The target is prefoldin subunit 2 from Apocrita: MASDKKSGKSAKSTKSTTEILSEFQMLRNEQRAMANKLSEMEMGLNEHKTVIDTLKNVDPKRKCYRMTGGVLCECIVEDVMPALVTNKEQLIKVIDNLNEQLTKKGIEINEFKEKHNITIQHDMQQPQR

The binder is a nanobody, which starts out as: QVQLVESGGGLVQAGGSLKVSCAASGRTSGIIFYAWFRQAPGKEREFVSGILGSLITYYADSVKGRFTISRDNTKNTVSLQMDSLKPEDTAVYYCAATSYLDGSVDDVSKYDYWGQGTQVTVSS

The two are predicted to dock like this:
């Protein structure tokens, strides 16, 4: 929506429309990438929780294999469980960090929109909507 | 309810390769373990391979190193790549799935859902 802000263009604002749109698109791309990564990490965390719980109930002596980077690594449940728990804890930390980054990026994008909406409104209101 | 449909079976020469796939549909979000079983004429249905989530896989000793199970999260499919096939691999291959697993992965009674099977025939 067009902004009703009446503050004028900054005296030091010299960026072209093309540069502004390019920077905005970059910020939006970064936001989308963070959101996609967060969703991926949350899915991984839920999967680790379910797998860990299931492995507690399955035959602990049965050989199994861990899928790591397309390579089969032969394990027994006893050995794989600590690795899964470690991975789960790392996922929790990454998710917490991504949530923080996503919040900061949202604020940055909103500030960018306000700054340049004022610039666009000052130049002339257009039916760009 | 979950439906499992196998595909990809056929006739192949010994030493050859074949990939069978299992498409899962319905309320699949609760499934935690997919497995392949096989049954040759006159024999009991036997465990071949299984996958827990996308993280942990299991193989019967007879197929270890020759078969690879994989799961495609986007297509809700489980595949079994079978390499270095032998005549003794000839069987009907069944896809099985369960929402809860304890005890042995080999135990057919642990699986809630079964496909109708796909025939794999390995000629000498």
């Amino acid at each position: 929506m067009a902004s009703d802000k009446k503050s004028g263009k900054s005296a030091k604002s010299t960026k072209s429309t093309t540069e502004i749109l390019s920077e905005f698109q970059m910020l939006r791309n970064e936001q989308r990438a963070m959101a996609n990564k967060l969703s991926e990490m949350e899915m991984g965390l839920n999967e680790h929780k379910t797998v860990i719980d299931t492995l507690k109930n399955v035959d602990p002596k049965r050989k199994c294999y861990r899928m790591t980077g397309g390579v089969l690594c032969e394990c027994i449940v006893e050995d794989v469980m600590p690795a899964l728990v470690t991975n789960k804890e790392q996922l929790i930390k990454v998710i917490d960090n991504l949530n923080e980054q996503l919040t900061k990026k949202g604020i940055e994008i909103n500030e960018f929109k306000e700054k340049h909406n004022i610039t666009i409104q000052h130049d002339m209101q257009q039916p760009q909507r | 309810q979950v439906q499992l449909v196998e595909s990809g079976g056929g006739l192949v020469q010994a030493g050859g390769s074949l990939k069978v796939s299992c498409a899962a549909s319905g309320r699949t979000s609760g499934i935690i373990f997919y497995a392949w079983f096989r049954q040759a004429p006159g024999k009991e249905r036997e465990f071949v391979s299984g996958i827990l989530g996308s993280l942990i896989t299991y193989y019967a000793d007879s197929v270890k190193g020759r078969f690879t199970i994989s799961r495609d999260n986007t297509k809700n499919t489980v595949s079994l790549q079978m390499d270095s096939l032998k005549p003794e691999d000839t069987a009907v291959y069944y896809c099985a799935a369960t929402s809860y697993l304890d005890g042995s992965v080999d135990d057919v009674s642990k699986y809630d859902y079964w496909g109708q099977g796909t025939q794999v025939t390995v000629s000498s």

Residues are numbered sequentially along each chain, without an antibody numbering scheme. Every structure and every effect on binding described here comes from computation rather than measurement.

The site spans a target helix carrying Glu47, Val51 and Thr54, a loop through Val58 and Arg62, and a strand containing Cys64, Tyr65 and Arg66. The nanobody's CDR2 reaches both helix and strand, its CDR3 lies along the loop, and its CDR1 touches the helix. Each mutant is made from the best design so far, the parent, and compared with it.

## Leu55 to Tyr

Changing the binder's Leu55 to Tyr is predicted to destabilize the complex severely. In the parent, this CDR2 leucine rests against Glu47, His48 and Val51 on the target helix. The mutant cannot be placed reliably on the target, so we can only infer that a rigid ring fits poorly here. We keep the starting design.

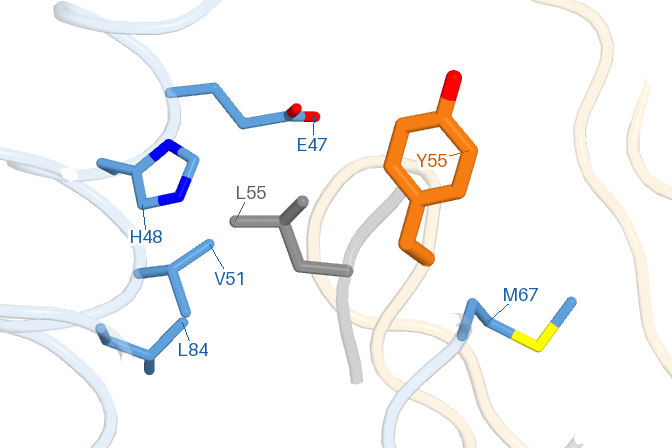
Binder Leu55 to Tyr, overlaid on the parent's pose near target Glu47, His48 and Val51, with the old side chain gray, the new one orange and target residues blue. Dashes in these pictures mark polar contacts in a single prediction; a bond that most other predictions lack is treated as absent in the text.

## Positions 52, 56 and 59

Next come three CDR2 replacements, Leu52 to Tyr, Ile56 to Leu and Tyr59 to Lys, and predicted binding is far weaker. The original residues cover much of the site: Leu52 meets the target's Val51, Thr54 and Leu55, Ile56 meets its Cys64, Arg66 and Val80, and Tyr59 meets its Tyr65. With no dependable pose and three changes at once, we cannot assign blame. None is retained.

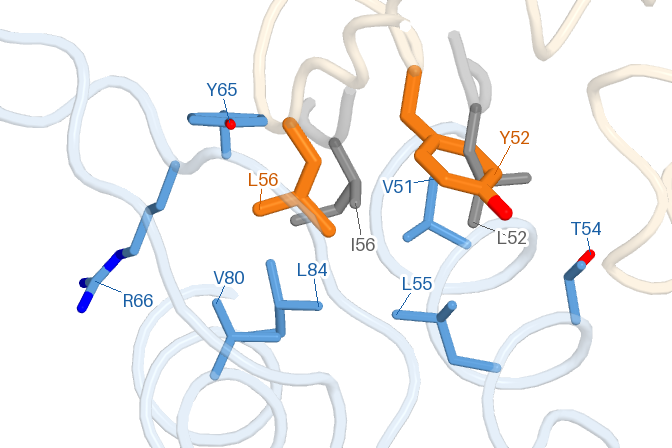
Binder Leu52 to Tyr and Ile56 to Leu, with target Val51, Thr54, Leu55 and Val80.

## Tyr58 to Ile

On its own, Tyr58 to Ile in CDR2 is predicted to be highly damaging. The tyrosine lies against the target's Arg62 and Cys64, while the mutant has no convincing binding mode. A flat ring can cover an arginine side chain in a way that branched isoleucine cannot, which may be the difference. Tyr58 stays.

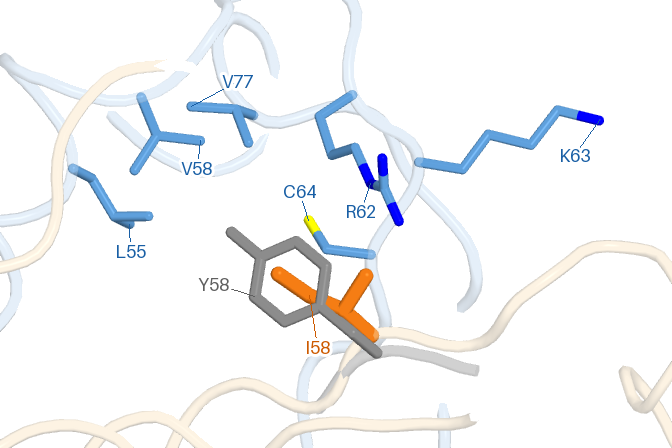
Binder Tyr58 to Ile beside target Arg62, Cys64 and Val77.

## Positions 57, 101 and 106

Combining Thr57 to Val, Leu101 to Val and Asp106 to Glu gives a poorer predicted binder. In CDR2, Val57 keeps the backbone hydrogen bond to target Tyr65 and adds packing against Tyr65, Met67 and Leu72. In CDR3, Glu106 preserves the salt bridge to target Arg62, but the shorter Val101 lets go of Val58 and only grazes Thr54 and Asn57.

The binder's Asp102 and Gly103 also lose their hold on target Asn57, although Gly103 gains a hydrogen bond to Arg62 and binder Asp61 pairs with target Lys63. A loosened CDR3 may outweigh those gains. The parent is unchanged.

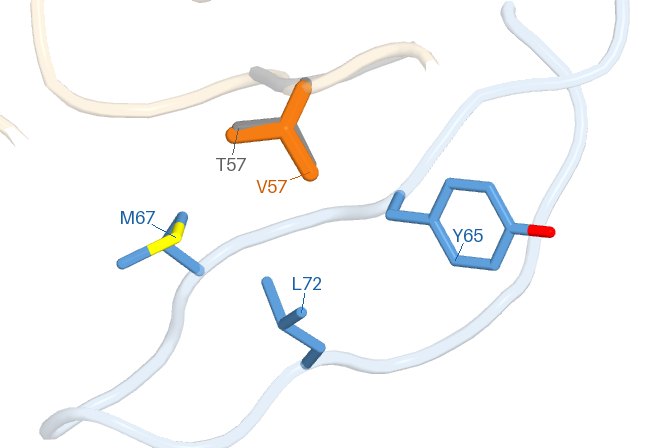
Binder Thr57 to Val with target Tyr65, Met67 and Leu72.

## Leu55 to Met

The binder's Leu55 to Met is computed to be strongly unfavorable, and no trustworthy pose emerges. Methionine is hydrophobic and close to leucine in size, but unbranched and more flexible. The patch at target Glu47, His48 and Val51 therefore seems sensitive to shape as well as hydrophobicity. We keep leucine.

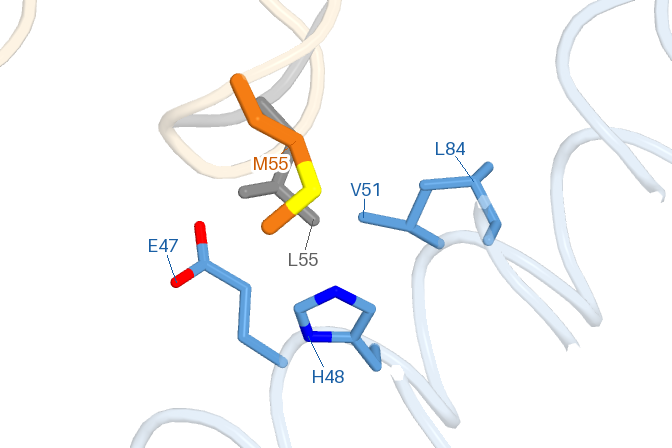
Binder Leu55 to Met near target Glu47, His48, Val51 and Leu84.

## Positions 57 and 102

Thr57 to Leu, together with Asp102 to Asn, is predicted to stabilize the complex. The binder's Leu57 retains the backbone bond to target Tyr65 and now reaches Leu72. Its Asn102 sits against target Asn57, just as the aspartate does. The added hydrophobic contact is a plausible cause, though removing a charge could also matter. This mutant becomes the parent.

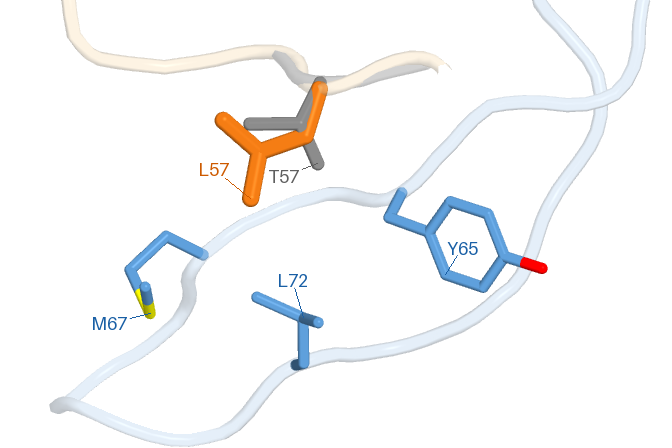
Binder Thr57 to Leu beside target Tyr65, Met67 and Leu72.

## Ile56 to Leu

Taken alone, Ile56 to Leu is predicted to be tolerated, with essentially no change. Leucine keeps the contacts with target Cys64, Arg66 and Val80 and adds target Leu55. Meanwhile, two of the parent's contacts disappear: a backbone bond from binder Leu55 to target Met67, and binder Tyr58 against target Val77. Either isomer appears to fit, so this replacement probably does not explain the earlier triple mutant by itself. Ile56 remains.

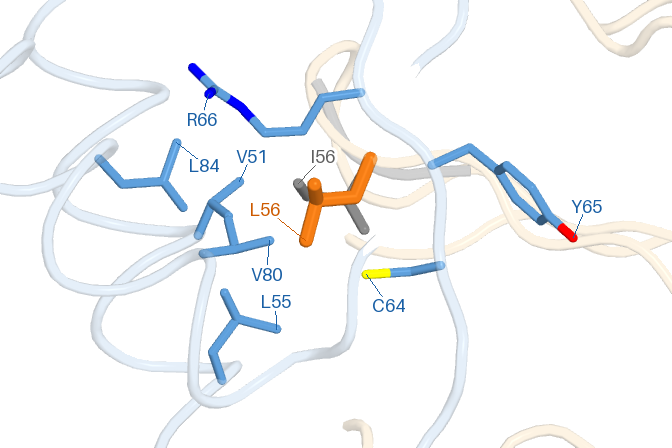
Binder Ile56 to Leu among target Leu55, Cys64, Arg66 and Val80.

## Positions 55 and 58

With Leu55 to Phe and Tyr58 to Gly, predicted binding is much weaker, and the complex cannot be modelled with confidence. One replacement puts a ring where leucine meets the target helix. The other removes the side chain covering target Arg62, Cys64 and Val77. Both positions have already proved sensitive, so either could be responsible, and we take neither.

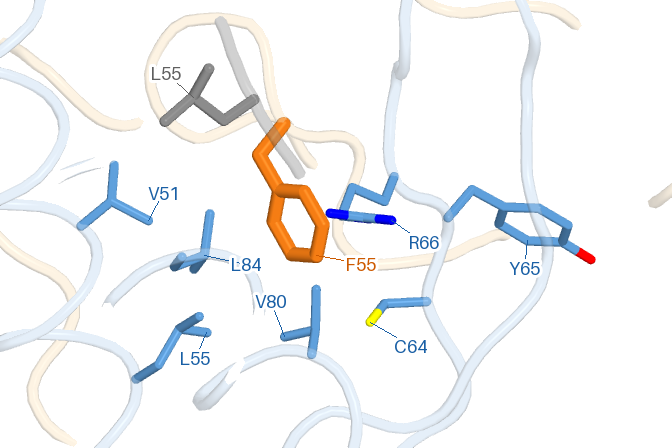
Binder Leu55 to Phe, overlaid on the parent's pose, with target Val51, Leu55 and Leu84.

## Gly53 to Ser

Gly53 to Ser in CDR2 is computed to be neutral. Glycine only brushes the target's Glu47 and Val51, whereas serine touches Glu47 and forms a hydrogen bond to it. Such a bond may gain little when both partners must give up water to make it. The parent stands.

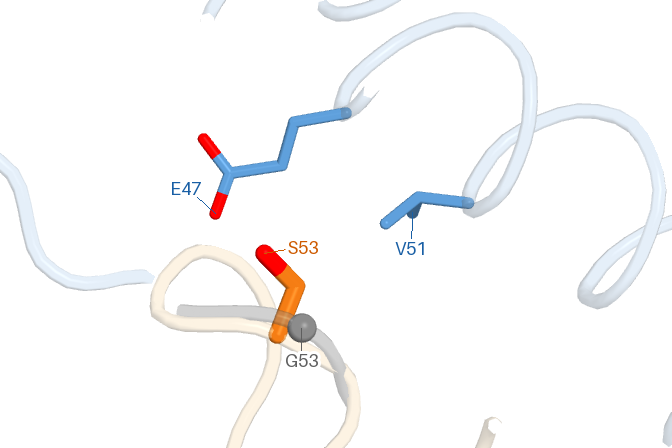
Binder Gly53 to Ser with target Glu47 and Val51.

## Gly53 to Leu

At the same position, Gly53 to Leu is predicted to be advantageous. Leucine spreads across Glu47, Thr50 and Val51 of the target helix. Binder Ile32 loses contact with Thr50, and binder Ser54 loses its backbone bond to Glu47, but covering more nonpolar surface apparently compensates. Because this is a single replacement, the gain belongs to Leu53, and we carry it forward.

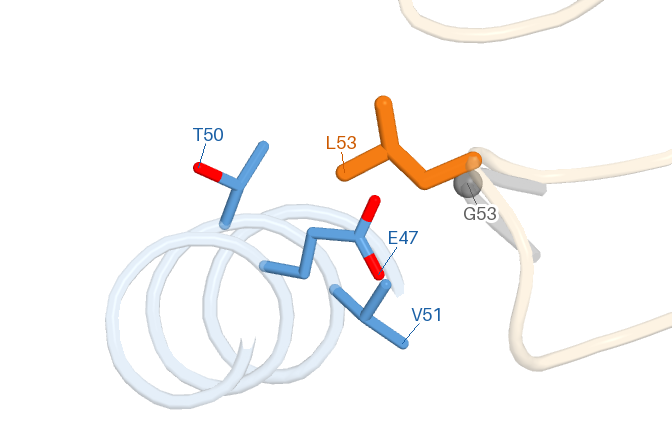
Binder Gly53 to Leu against target Glu47, Thr50 and Val51.

## Positions 58 and 59

Pairing Tyr58 to Leu with Tyr59 to Arg yields a far poorer predicted binder. Leu58 keeps target Cys64 but loses Arg62 and Val77. Arg59 still lies against target Tyr65 and adds a hydrogen bond there, and binder Ile32 regains Thr50.

In the framework, however, binder Lys64 loses both its packing on target Tyr65 and its salt bridge to Glu74, and binder Asp61 parts from target Lys63. The result is consistent with a need for a ring at 58, though Arg59 may share the blame. Both tyrosines stay.

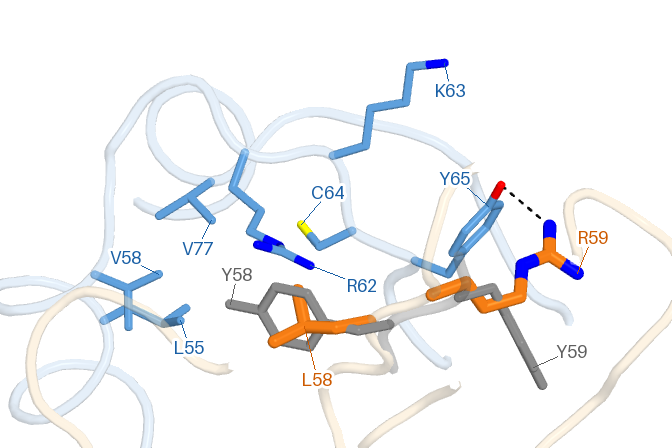
Binder Tyr58 to Leu and Tyr59 to Arg, with target Arg62, Cys64, Tyr65 and Val77.

## Positions 53, 56 and 106

The set Leu53 to Asn, Ile56 to Val and Asp106 to Glu is predicted to destabilize the complex greatly. Asn53 holds only target Val51. Val56 holds only Cys64, giving up the target's Leu55, Arg66 and Val80. Binder Ser54 loses its hydrogen bond to Glu47, while Ile32 recovers Thr50 and Glu106 maintains the salt bridge to Arg62. Thinner packing in CDR2 is the likeliest explanation. We keep the parent.

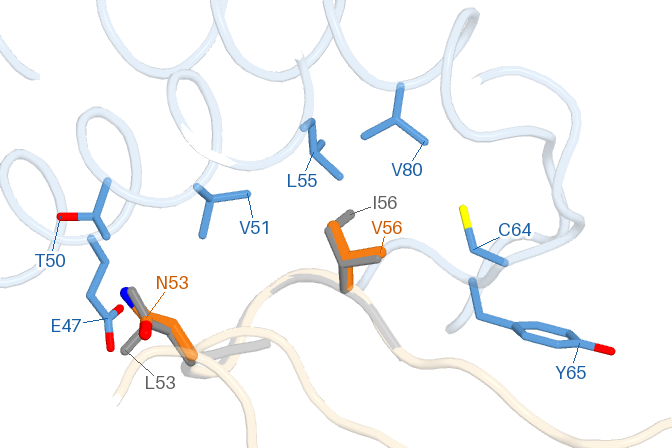
Binder Leu53 to Asn and Ile56 to Val, with target Glu47, Val51, Cys64 and Val80.

## Positions 53, 58 and 100

Leu53 to Gly, Tyr58 to Phe and Tyr100 to Arg together leave predicted binding about the same. Phe58 reproduces the tyrosine's contacts with target Arg62, Cys64 and Val77, suggesting that the hydroxyl is dispensable. In CDR3, Tyr100 merely skims target Asn57, and Arg100 finds no lasting partner.

Gly53 surrenders the leucine's packing, while binder Ser54 recovers its backbone bond to Glu47 and Ile56 reaches target Leu84. Something may be offsetting the loss of Leu53, but the contacts do not establish what. This mutant is not adopted.

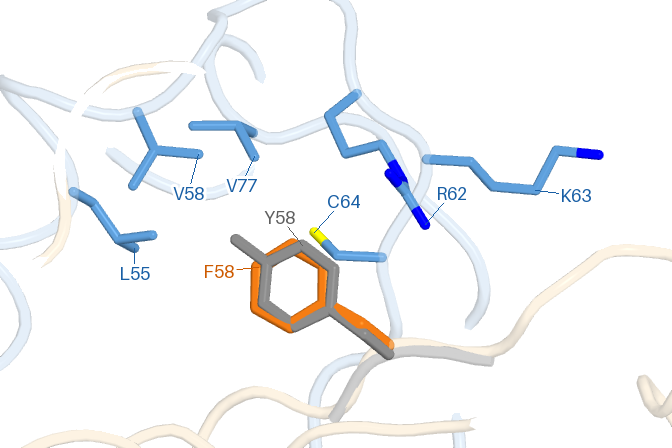
Binder Tyr58 to Phe beside target Arg62, Cys64 and Val77.

## Ile32 to Val

In CDR1, Ile32 to Val is predicted to be tolerated, with no real gain or loss. Isoleucine touches target Thr54, and valine touches Thr50 instead. Trading one threonine for another along the helix seems an even exchange. Ile32 is retained.

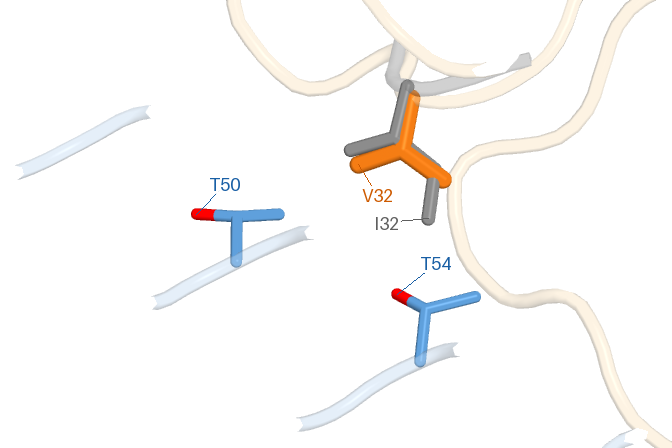
Binder Ile32 to Val with target Thr50 and Thr54.

## Ile56 to Tyr

Ile56 to Tyr is computed to be very unfavorable. The ring gains target Val51 and a hydrogen bond to Arg66, but loses Val80. Binder Ile32 and Leu57 also pick up contacts, with target Thr50 and Tyr65 respectively.

Against that, binder Leu53 loses target Val51, and binder Ser54 and Leu55 both lose their hold on Glu47. The bulky ring probably pushes its CDR2 neighbors away from the helix, at a cost the new contacts cannot repay. We keep isoleucine.

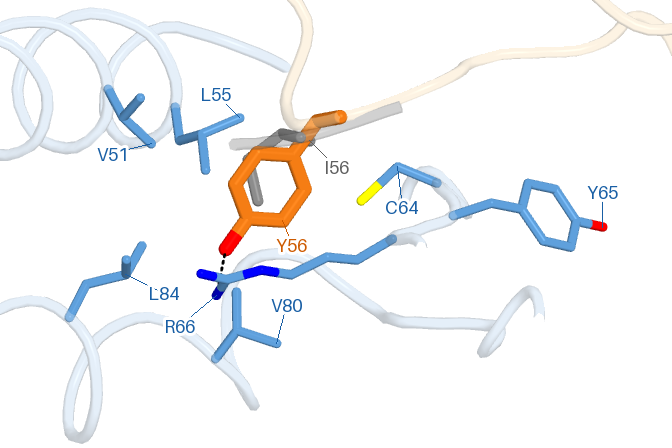
Binder Ile56 to Tyr among target Val51, Leu55, Arg66 and Val80.

## Positions 57, 58 and 102

With Leu57 to Met, Tyr58 to Phe and Asn102 to Asp, predicted binding is stronger. Met57 preserves the backbone bond to target Tyr65 and trades Leu72 for packing along Tyr65 and Arg66. Phe58 and Asp102 touch the same target residues as their predecessors. Methionine's flexible reach along the strand is an appealing explanation, but no mutant isolates it. All three replacements are kept.

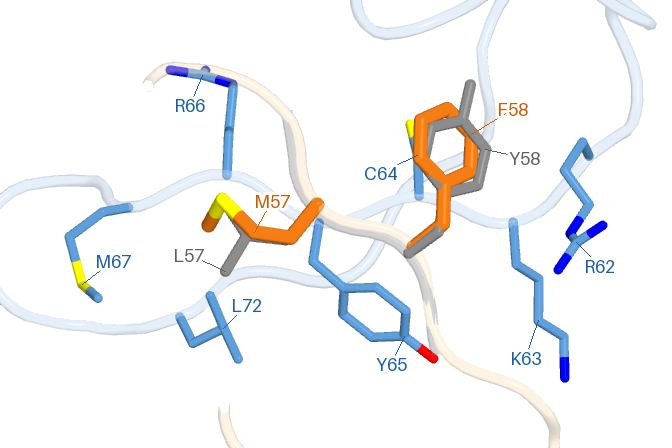
Binder Leu57 to Met and Tyr58 to Phe, with target Arg62, Cys64, Tyr65 and Arg66.

That mutant is the best design overall, and a far better predicted binder than the start: QVQLVESGGGLVQAGGSLKVSCAASGRTSGIIFYAWFRQAPGKEREFVSGILLSLIMFYADSVKGRFTISRDNTKNTVSLQMDSLKPEDTAVYYCAATSYLDGSVDDVSKYDYWGQGTQVTVSS

Its modelled interface is confident. Since position 102 is aspartate again, the net replacements are Gly53 to Leu, Thr57 to Met and Tyr58 to Phe, all in CDR2.

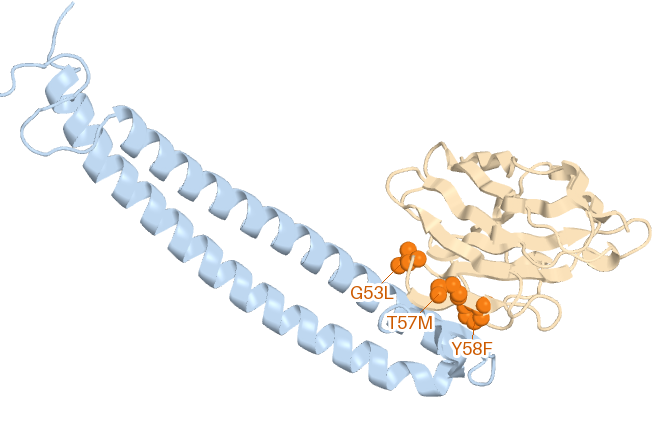
The whole final complex, with the target pale blue, the binder pale orange and side chains that differ from the start as orange spheres.

So what does this target want? The predictions favor a closely fitted, largely hydrophobic CDR2 spanning helix and strand. On the binder, that means leucine at 55, isoleucine or leucine at 56, and tyrosine or phenylalanine at 58. Leucine at 53 improves the fit to the helix. Leucine or methionine at 57 appears in improved designs, always alongside other changes and with the backbone bond to target Tyr65 intact.

Around this core, the favored designs retain Leu52 and Tyr59, hydrogen-bond Ser54 to target Glu47, and hold CDR3 against the loop through Leu101 and Gly103. They pair binder Asp106 with target Arg62, and binder Lys64 with target Glu74. Binder position 32 accepts isoleucine or valine.

The predictions argue against tyrosine or methionine at 55, tyrosine at 56 and loss of the ring at 58, and, less certainly, against shortening 56 or 101. They also give little reason to chase an extra hydrogen bond at the expense of well-fitted packing.